Engineer: The target is glucose 1-dehydrogenase: MSGSGSRGVGGEAPHGSRGVGGEAPHGSRGVGGEAPHRRLAGKVALITGAARGQGAAAARLFSAEGAGVVVADVLQREGEQVAAELSAAGSRARFVRLDVAVDADWRRAVETAERALGGLDVLVNNAGVPRAKGVEGTSEEEWEHVIGVNQKGAWLGMRAALPAFRRRGGGAVVNTSSIYGVVGTASSTAYHASKGAVRALTKQAAVELAREHVRVNCVLPGVIDTPMLADIREDWLRGLLARTPAGRLGRPEEVAQAVLFLASDEASFVTGAELAVDGGYTAA

The starting minibinder is: GKEEIKERLRKVLKFALEHPKFIDYAEEILMIVGYYGERNDYKEVIEQLEEIIKNVERDMKDNPYAKEFVELIKELKKEAEKIYEEQQ

Structure prediction before any mutation:
Amino acid sequence: MSGSGSRGVGGEAPHGSRGVGGEAPHGSRGVGGEAPHRRLAGKVALITGAARGQGAAAARLFSAEGAGVVVADVLQREGEQVAAELSAAGSRARFVRLDVAVDADWRRAVETAERALGGLDVLVNNAGVPRAKGVEGTSEEEWEHVIGVNQKGAWLGMRAALPAFRRRGGGAVVNTSSIYGVVGTASSTAYHASKGAVRALTKQAAVELAREHVRVNCVLPGVIDTPMLADIREDWLRGLLARTPAGRLGRPEEVAQAVLFLASDEASFVTGAELAVDGGYTAA
Amino acid sequence: GKEEIKERLRKVLKFALEHPKFIDYAEEILMIVGYYGERNDYKEVIEQLEEIIKNVERDMKDNPYAKEFVELIKELKKEAEKIYEEQQ
Repeated sequence: MSGSGSRGVGGEAPHGSRGVGGEAPHGSRGVGGEAPHRRLAGKVALITGAARGQGAAAARLFSAEGAGVVVADVLQREGEQVAAELSAAGSRARFVRLDVAVDADWRRAVETAERALGGLDVLVNNAGVPRAKGVEGTSEEEWEHVIGVNQKGAWLGMRAALPAFRRRGGGAVVNTSSIYGVVGTASSTAYHASKGAVRALTKQAAVELAREHVRVNCVLPGVIDTPMLADIREDWLRGLLARTPAGRLGRPEEVAQAVLFLASDEASFVTGAELAVDGGYTAA
Repeated sequence: GKEEIKERLRKVLKFALEHPKFIDYAEEILMIVGYYGERNDYKEVIEQLEEIIKNVERDMKDNPYAKEFVELIKELKKEAEKIYEEQQ
């Protein structure tokens, strides 16, 4: 019925890196055509939860936009595969095993960014775990696990990145919240709590760090497809997605585009913001 | 395998479309199977499907369709169990 998906557009635009707070030059060049932009040229990004899904999509997009990328995840083999894919395509990429709830792992991840890729300019706190248990059914151990990954992990990441951002003269953080940090469902108590907390952490850090030229924002993804379930979700969701006005699932690449904007110098005056990528879910 | 997981999931989702009180559970099932299935963590898929079954049985015990919905989730869980055992 439908064919293969569309292909992206590639190209080169030789640009030097610039400090935080200025616009990186992206735009068409030349008389005979348009040269593609490199919206993260000269930048180094550390992306957590990058072995799969939205994190892998961000890693691929950031690399295509000129960034060196640290692919961070607990999934060793899968994360190494993503990093190898990016390196084979000519990008600067390294894998680091990172449990975001463990401070020592963060130190090693930031050291990798600096020693192997030359610095750290962007942190994407994407790692997170869902848990479908409500108020009565959530154990303390499950609570601590979800909070540790989704909430504590975001804080530990920002804390670990800050000395490296200072060495670069600034930086950008994109935290990953959720529509479930805004509205409730019938379950998932710890998940809701953690994603709501990420919104507050984003605002507080944005205010604290603005004078150091560190911007801090979050994305609020809606119901986003995965490769495993893509064809199932598209087929039946039109009737079920009454709560998503766009009437479909988002794609990981659509979330990655929002993350890219917030990470880039195009967002130089955007800090403390929440960007919903939810097809209108939270607007209705 | 994974194709059987998809087939069982389609049945759960179709049921929820026909019986809208189960839609929130279907969305949670999608989230869990999508996230943990993508990671090949079928132990976690099984555990969370068990919790969703308990929630349906508690919250919807007076609903005449709850038993059928639970059986659909149990069939999905059984397929996840087959994958998990193959990974051992």

Analyst: All structures and outcomes here are computed predictions, untested by experiment.

Engineer: The first step pairs L30S with N55V. Binder L30 rests against target L229, while N55 grazes target A132 and S187. What happens?

Analyst: Predicted affinity holds level, so the baseline stays. S30 only brushes target L229 and L240, and V55 has no lasting contact. Neither original side chain appears essential.

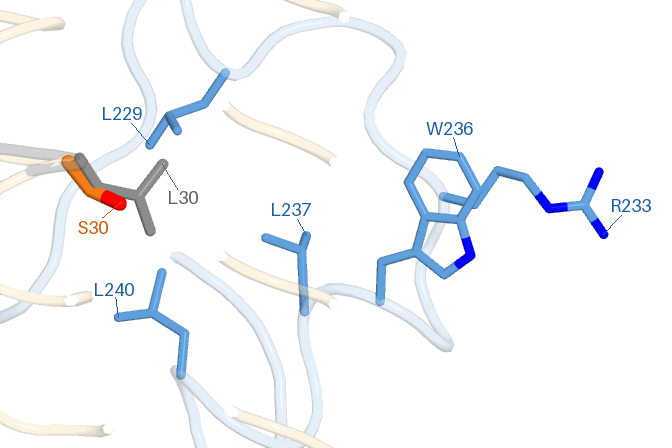
L30S is shown with the old side chain gray, the new one orange, and target residues including L229 and L240 blue. Only one of the repeated predictions is pictured each time, with dashes for its possible hydrogen bonds; the text goes by what most predictions agree on, which may be fewer bonds.

Engineer: What about L9M in helix 1, where the leucine lightly touches target L229 and I232?

Analyst: There is no appreciable predicted change. Methionine makes no steady target contact, but may be tolerated as another nonpolar residue.

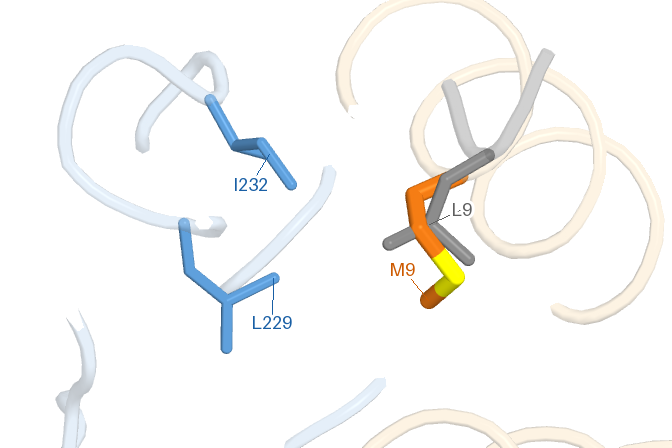
L9M is shown beside target L229 and I232.

Engineer: Binder E47, in helix 3, forms a salt bridge with target R131. How does E47Y fare?

Analyst: Predicted affinity is about the same. Tyrosine lies against target R131 and K133 and hydrogen bonds to K133 and E142, perhaps offsetting the lost bridge.

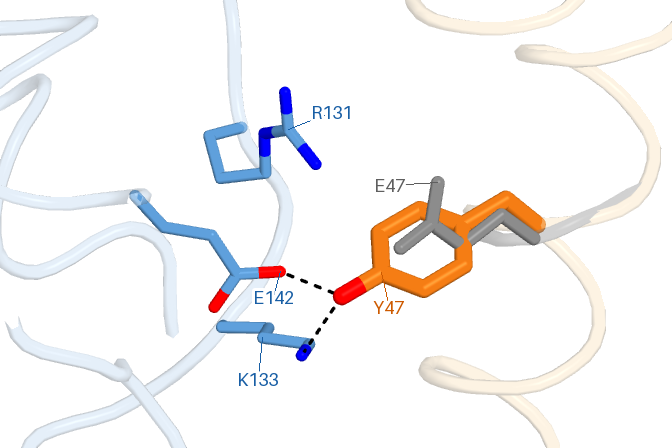
E47Y is shown with target R131, K133 and E142.

Engineer: Next come Y42A and E51D. Binder Y42 skims target M228, and E51 leans on target K133.

Analyst: The prediction is level again. A42 has no stable contact, while D51 forms salt bridges with target R131 and K133. Repulsion from nearby target E142 may cancel that benefit, though the replacements cannot be judged separately.

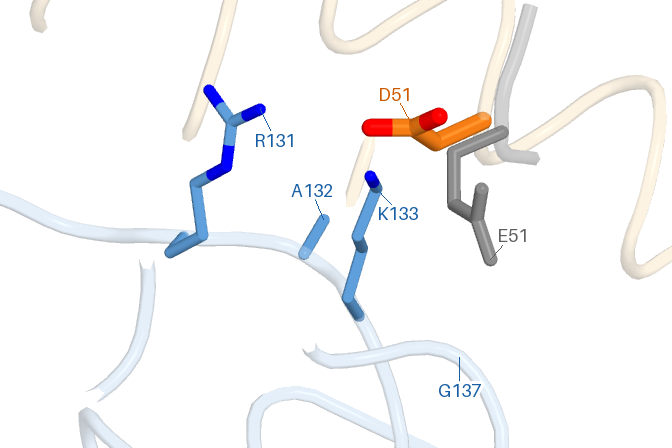
E51D is shown near target R131, A132, K133 and G137.

Engineer: What does L9R do to that light contact with target L229 and I232?

Analyst: Predicted affinity decreases, and leucine stays. The binder cannot be placed reliably, so its new contacts are unknown. A charge beside these hydrophobic residues is plausibly costly.

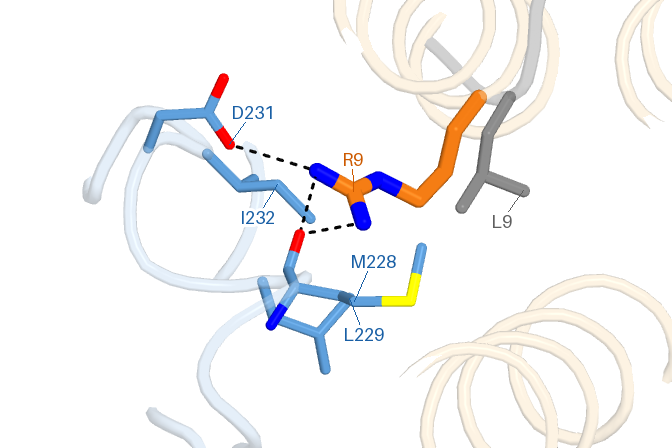
L9R is shown with target M228, L229, D231 and I232.

Engineer: And K2R with L17K, both in helix 1? Binder K2 has no regular partner, while L17 sits against target W236, G239 and L240.

Analyst: Together they leave predicted affinity essentially unchanged. R2 reaches target M228, while K17 only grazes target D235, W236 and G239. Added contact at one end of the helix may balance weaker packing at the other.

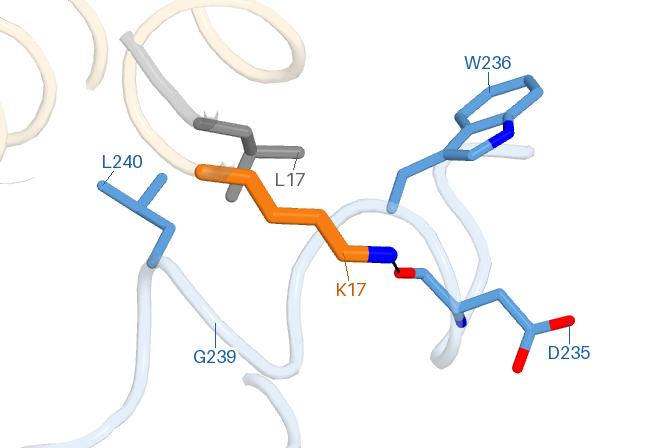
L17K is shown beside target D235, W236, G239 and L240.

Engineer: This step combines Y36M and E38I in helix 2. Binder Y36 lies on target P130 and hydrogen bonds to its backbone. E38 has a salt bridge and a backbone hydrogen bond to target R52, touches P227 and bonds to the M228 backbone.

Analyst: That gives a predicted loss, with no dependable binding arrangement. Both replacements remove polar groups that bonded to the target, a possible cause, but neither can be singled out.

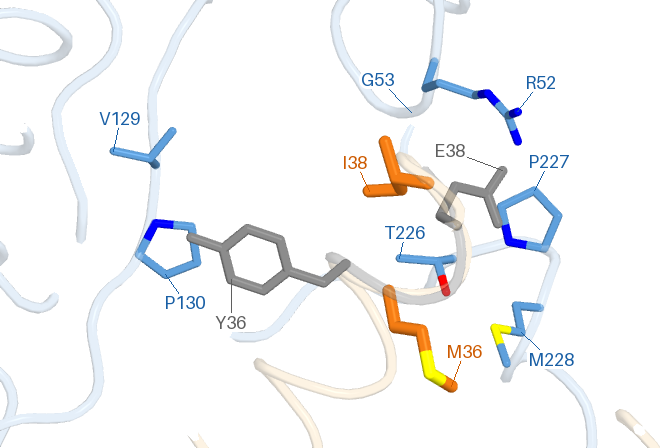
Y36M and E38I are laid onto the earlier design's pose, near target R52, P130, P227 and M228.

Engineer: What about Y35L? The tyrosine hydrogen bonds to the backbone of target G128 and covers V129 and P130.

Analyst: Predicted affinity decreases, and the binder's placement becomes uncertain. Leucine lacks both the ring and the hydroxyl, either of which may matter against this target loop.

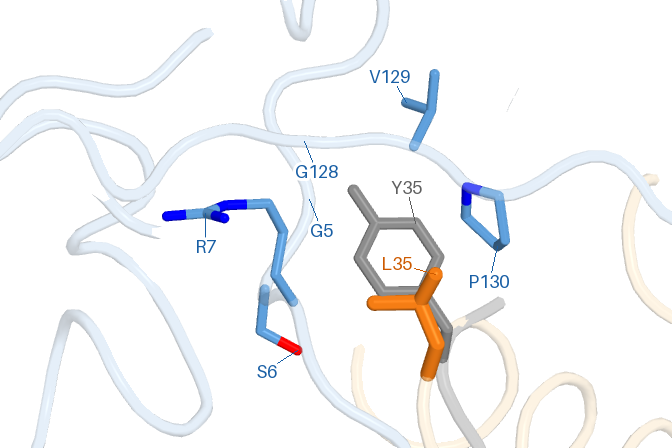
Y35L is shown with target G128, V129 and P130.

Engineer: E27R reverses a charge in helix 2 that pairs with target R243. What follows?

Analyst: Little changes in the prediction, so the starting design remains the baseline. R27 sits near the like charge of target R243 but hydrogen bonds to the L240 backbone, which may compensate.

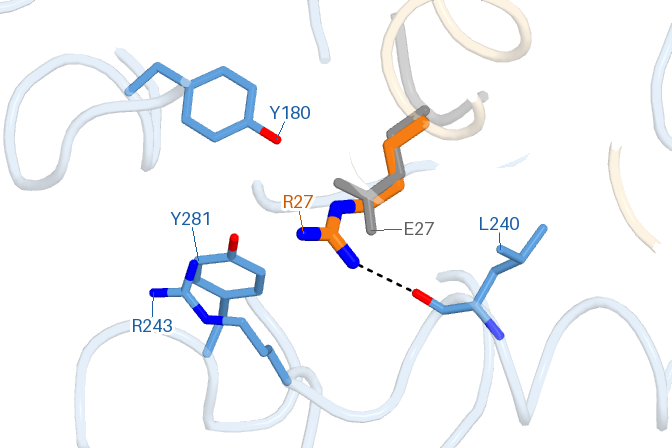
E27R is shown among target Y180, L240, R243 and Y281.

Engineer: Now take L17S with N55Q. Binder L17 contacts target W236, G239 and L240, and N55, in helix 3, just reaches target A132 and S187.

Analyst: Predicted affinity increases, and both enter the baseline. S17 keeps the same neighbours, while Q55 hydrogen bonds to target S187 and the A132 backbone. Glutamine's longer polar reach may help, since valine here found no partner, but this step does not isolate it.

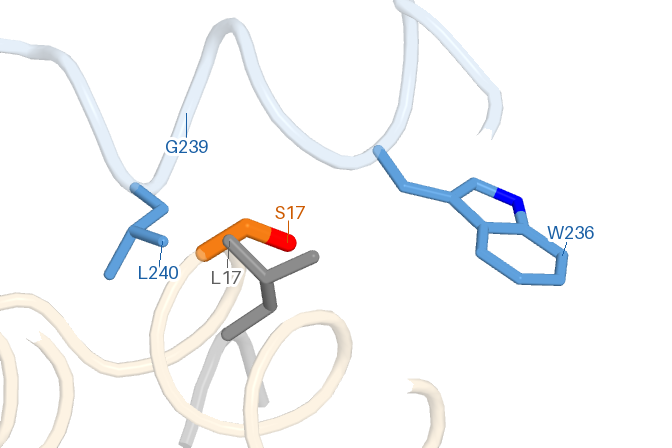
L17S is shown against target W236, G239 and L240.

Engineer: How does Y36Q do alone, replacing the tyrosine that rests on target P130 and bonds to its backbone?

Analyst: It brings a predicted loss, without a trustworthy pose. Glutamine can still donate hydrogen bonds, so the ring's shape and reach probably matter. That also fits the loss involving Y36M.

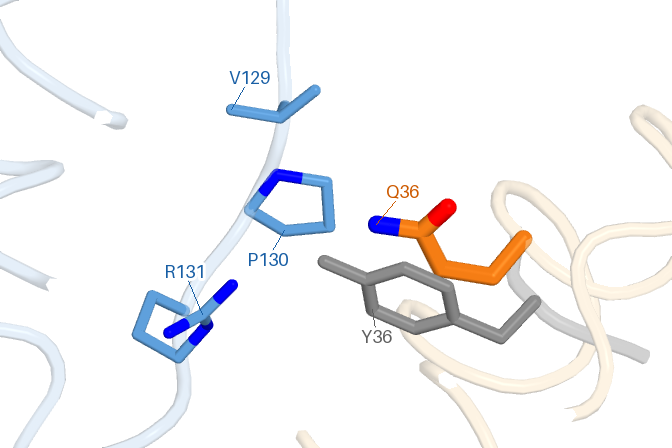
Y36Q is shown beside target V129, P130 and R131.

Engineer: In this baseline, binder E28 in helix 2 touches target S187 and hydrogen bonds to its backbone and to T185. What does E28A do?

Analyst: It yields a predicted gain and is carried forward. Alanine merely brushes target A132, but binder D24 now meets target A186 and bonds to its backbone, and binder S17 bonds to the target W236 backbone. Removing a bulky, charged group may let the helices settle more favorably.

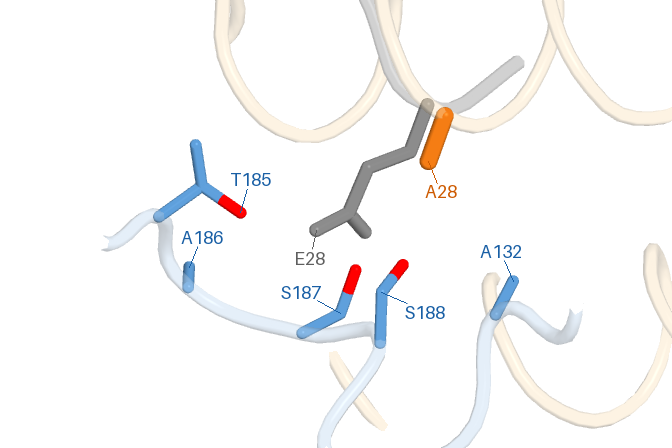
E28A is shown with target A132, T185, A186 and S187.

Engineer: E38D shortens the glutamate that touches target P227 and holds R52 by a salt bridge and a backbone hydrogen bond. Does that matter?

Analyst: Predicted affinity hardly moves, so E38 stays. Aspartate loses the salt bridge but retains the other contacts, and binder R39 gains a bridge to target D73. The bridge to R52 therefore looks dispensable.

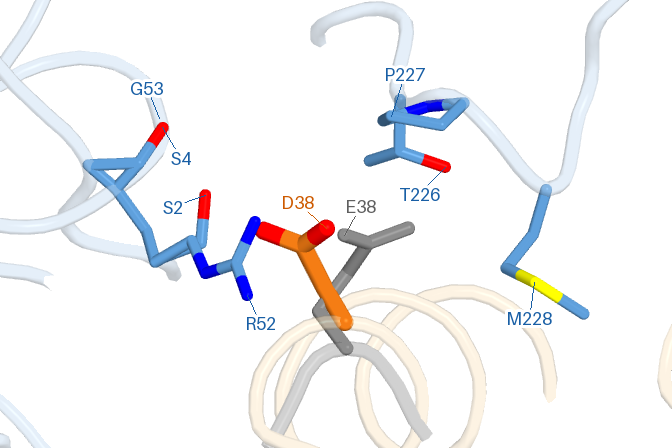
E38D is shown near target R52, P227 and M228.

Engineer: And Q48D in helix 3? The glutamine lies along target R131 and hydrogen bonds to the A132 backbone.

Analyst: The predicted gain is large, making this the baseline. D48 keeps that hydrogen bond, fits against target R131, A132 and K133, and forms a salt bridge with R131. A short acid probably suits this positive loop, despite target E142 nearby. Another bridge to R131 shifts from binder E44 to E47.

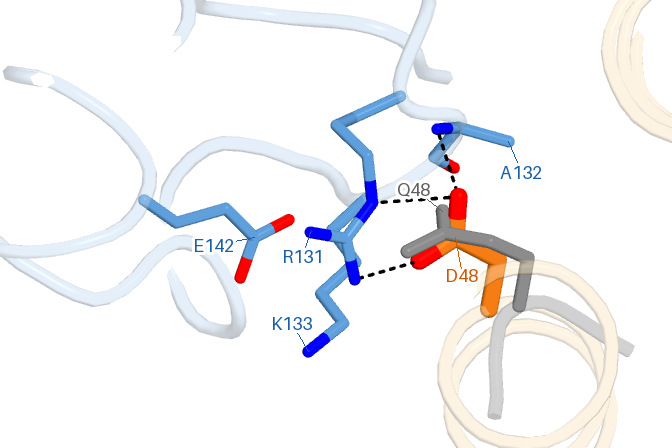
Q48D is shown with target R131, A132, K133 and E142.

Engineer: Binder L9 now sits against target L229. What comes of L9E?

Analyst: Predicted affinity decreases sharply, so leucine is retained. E9 only skims target M228, and binder I5, R10 and L13 lose contacts with target M228, A230 and L237, respectively. With methionine tolerated and both charges unfavorable, this position seems to need a nonpolar side chain.

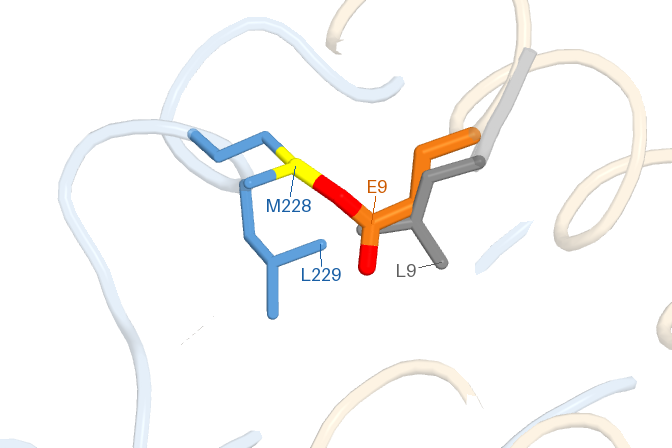
L9E is shown beside target M228 and L229.

Engineer: Which design comes out best overall?

Analyst: The one carrying L17S, E28A, Q48D and N55Q, a large predicted gain over the start: GKEEIKERLRKVLKFASEHPKFIDYAEAILMIVGYYGERNDYKEVIEDLEEIIKQVERDMKDNPYAKEFVELIKELKKEAEKIYEEQQ

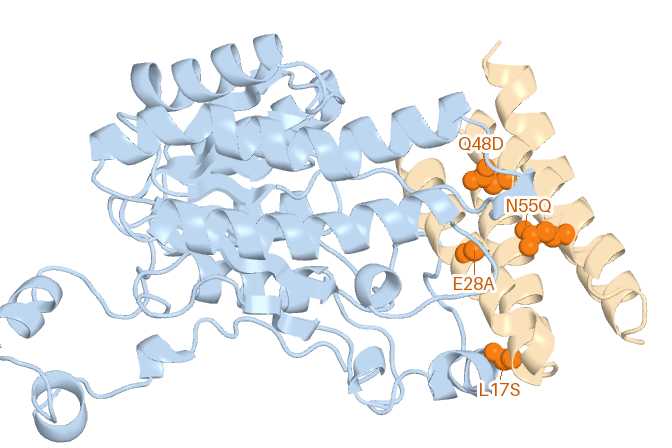
The final complex is shown with the target pale blue, the binder pale orange, and side chains that differ from the start as orange spheres.

Engineer: What does this target want from a binder?

Analyst: The predictions favor a close fit to the target loop from G128 to K133, with tyrosines at binder positions 35 and 36 around target P130, and aspartate at 48 facing target R131. They also favor a small residue at binder position 28, a nonpolar one at 9 against target L229, and serine at 17 together with glutamine at 55, which ends up bonding to the target A186 backbone.

The binder's salt bridges from positions 27, 38 and 47 each appear replaceable. What the predictions discourage is a charge of either sign at position 9, or giving up either of those tyrosines.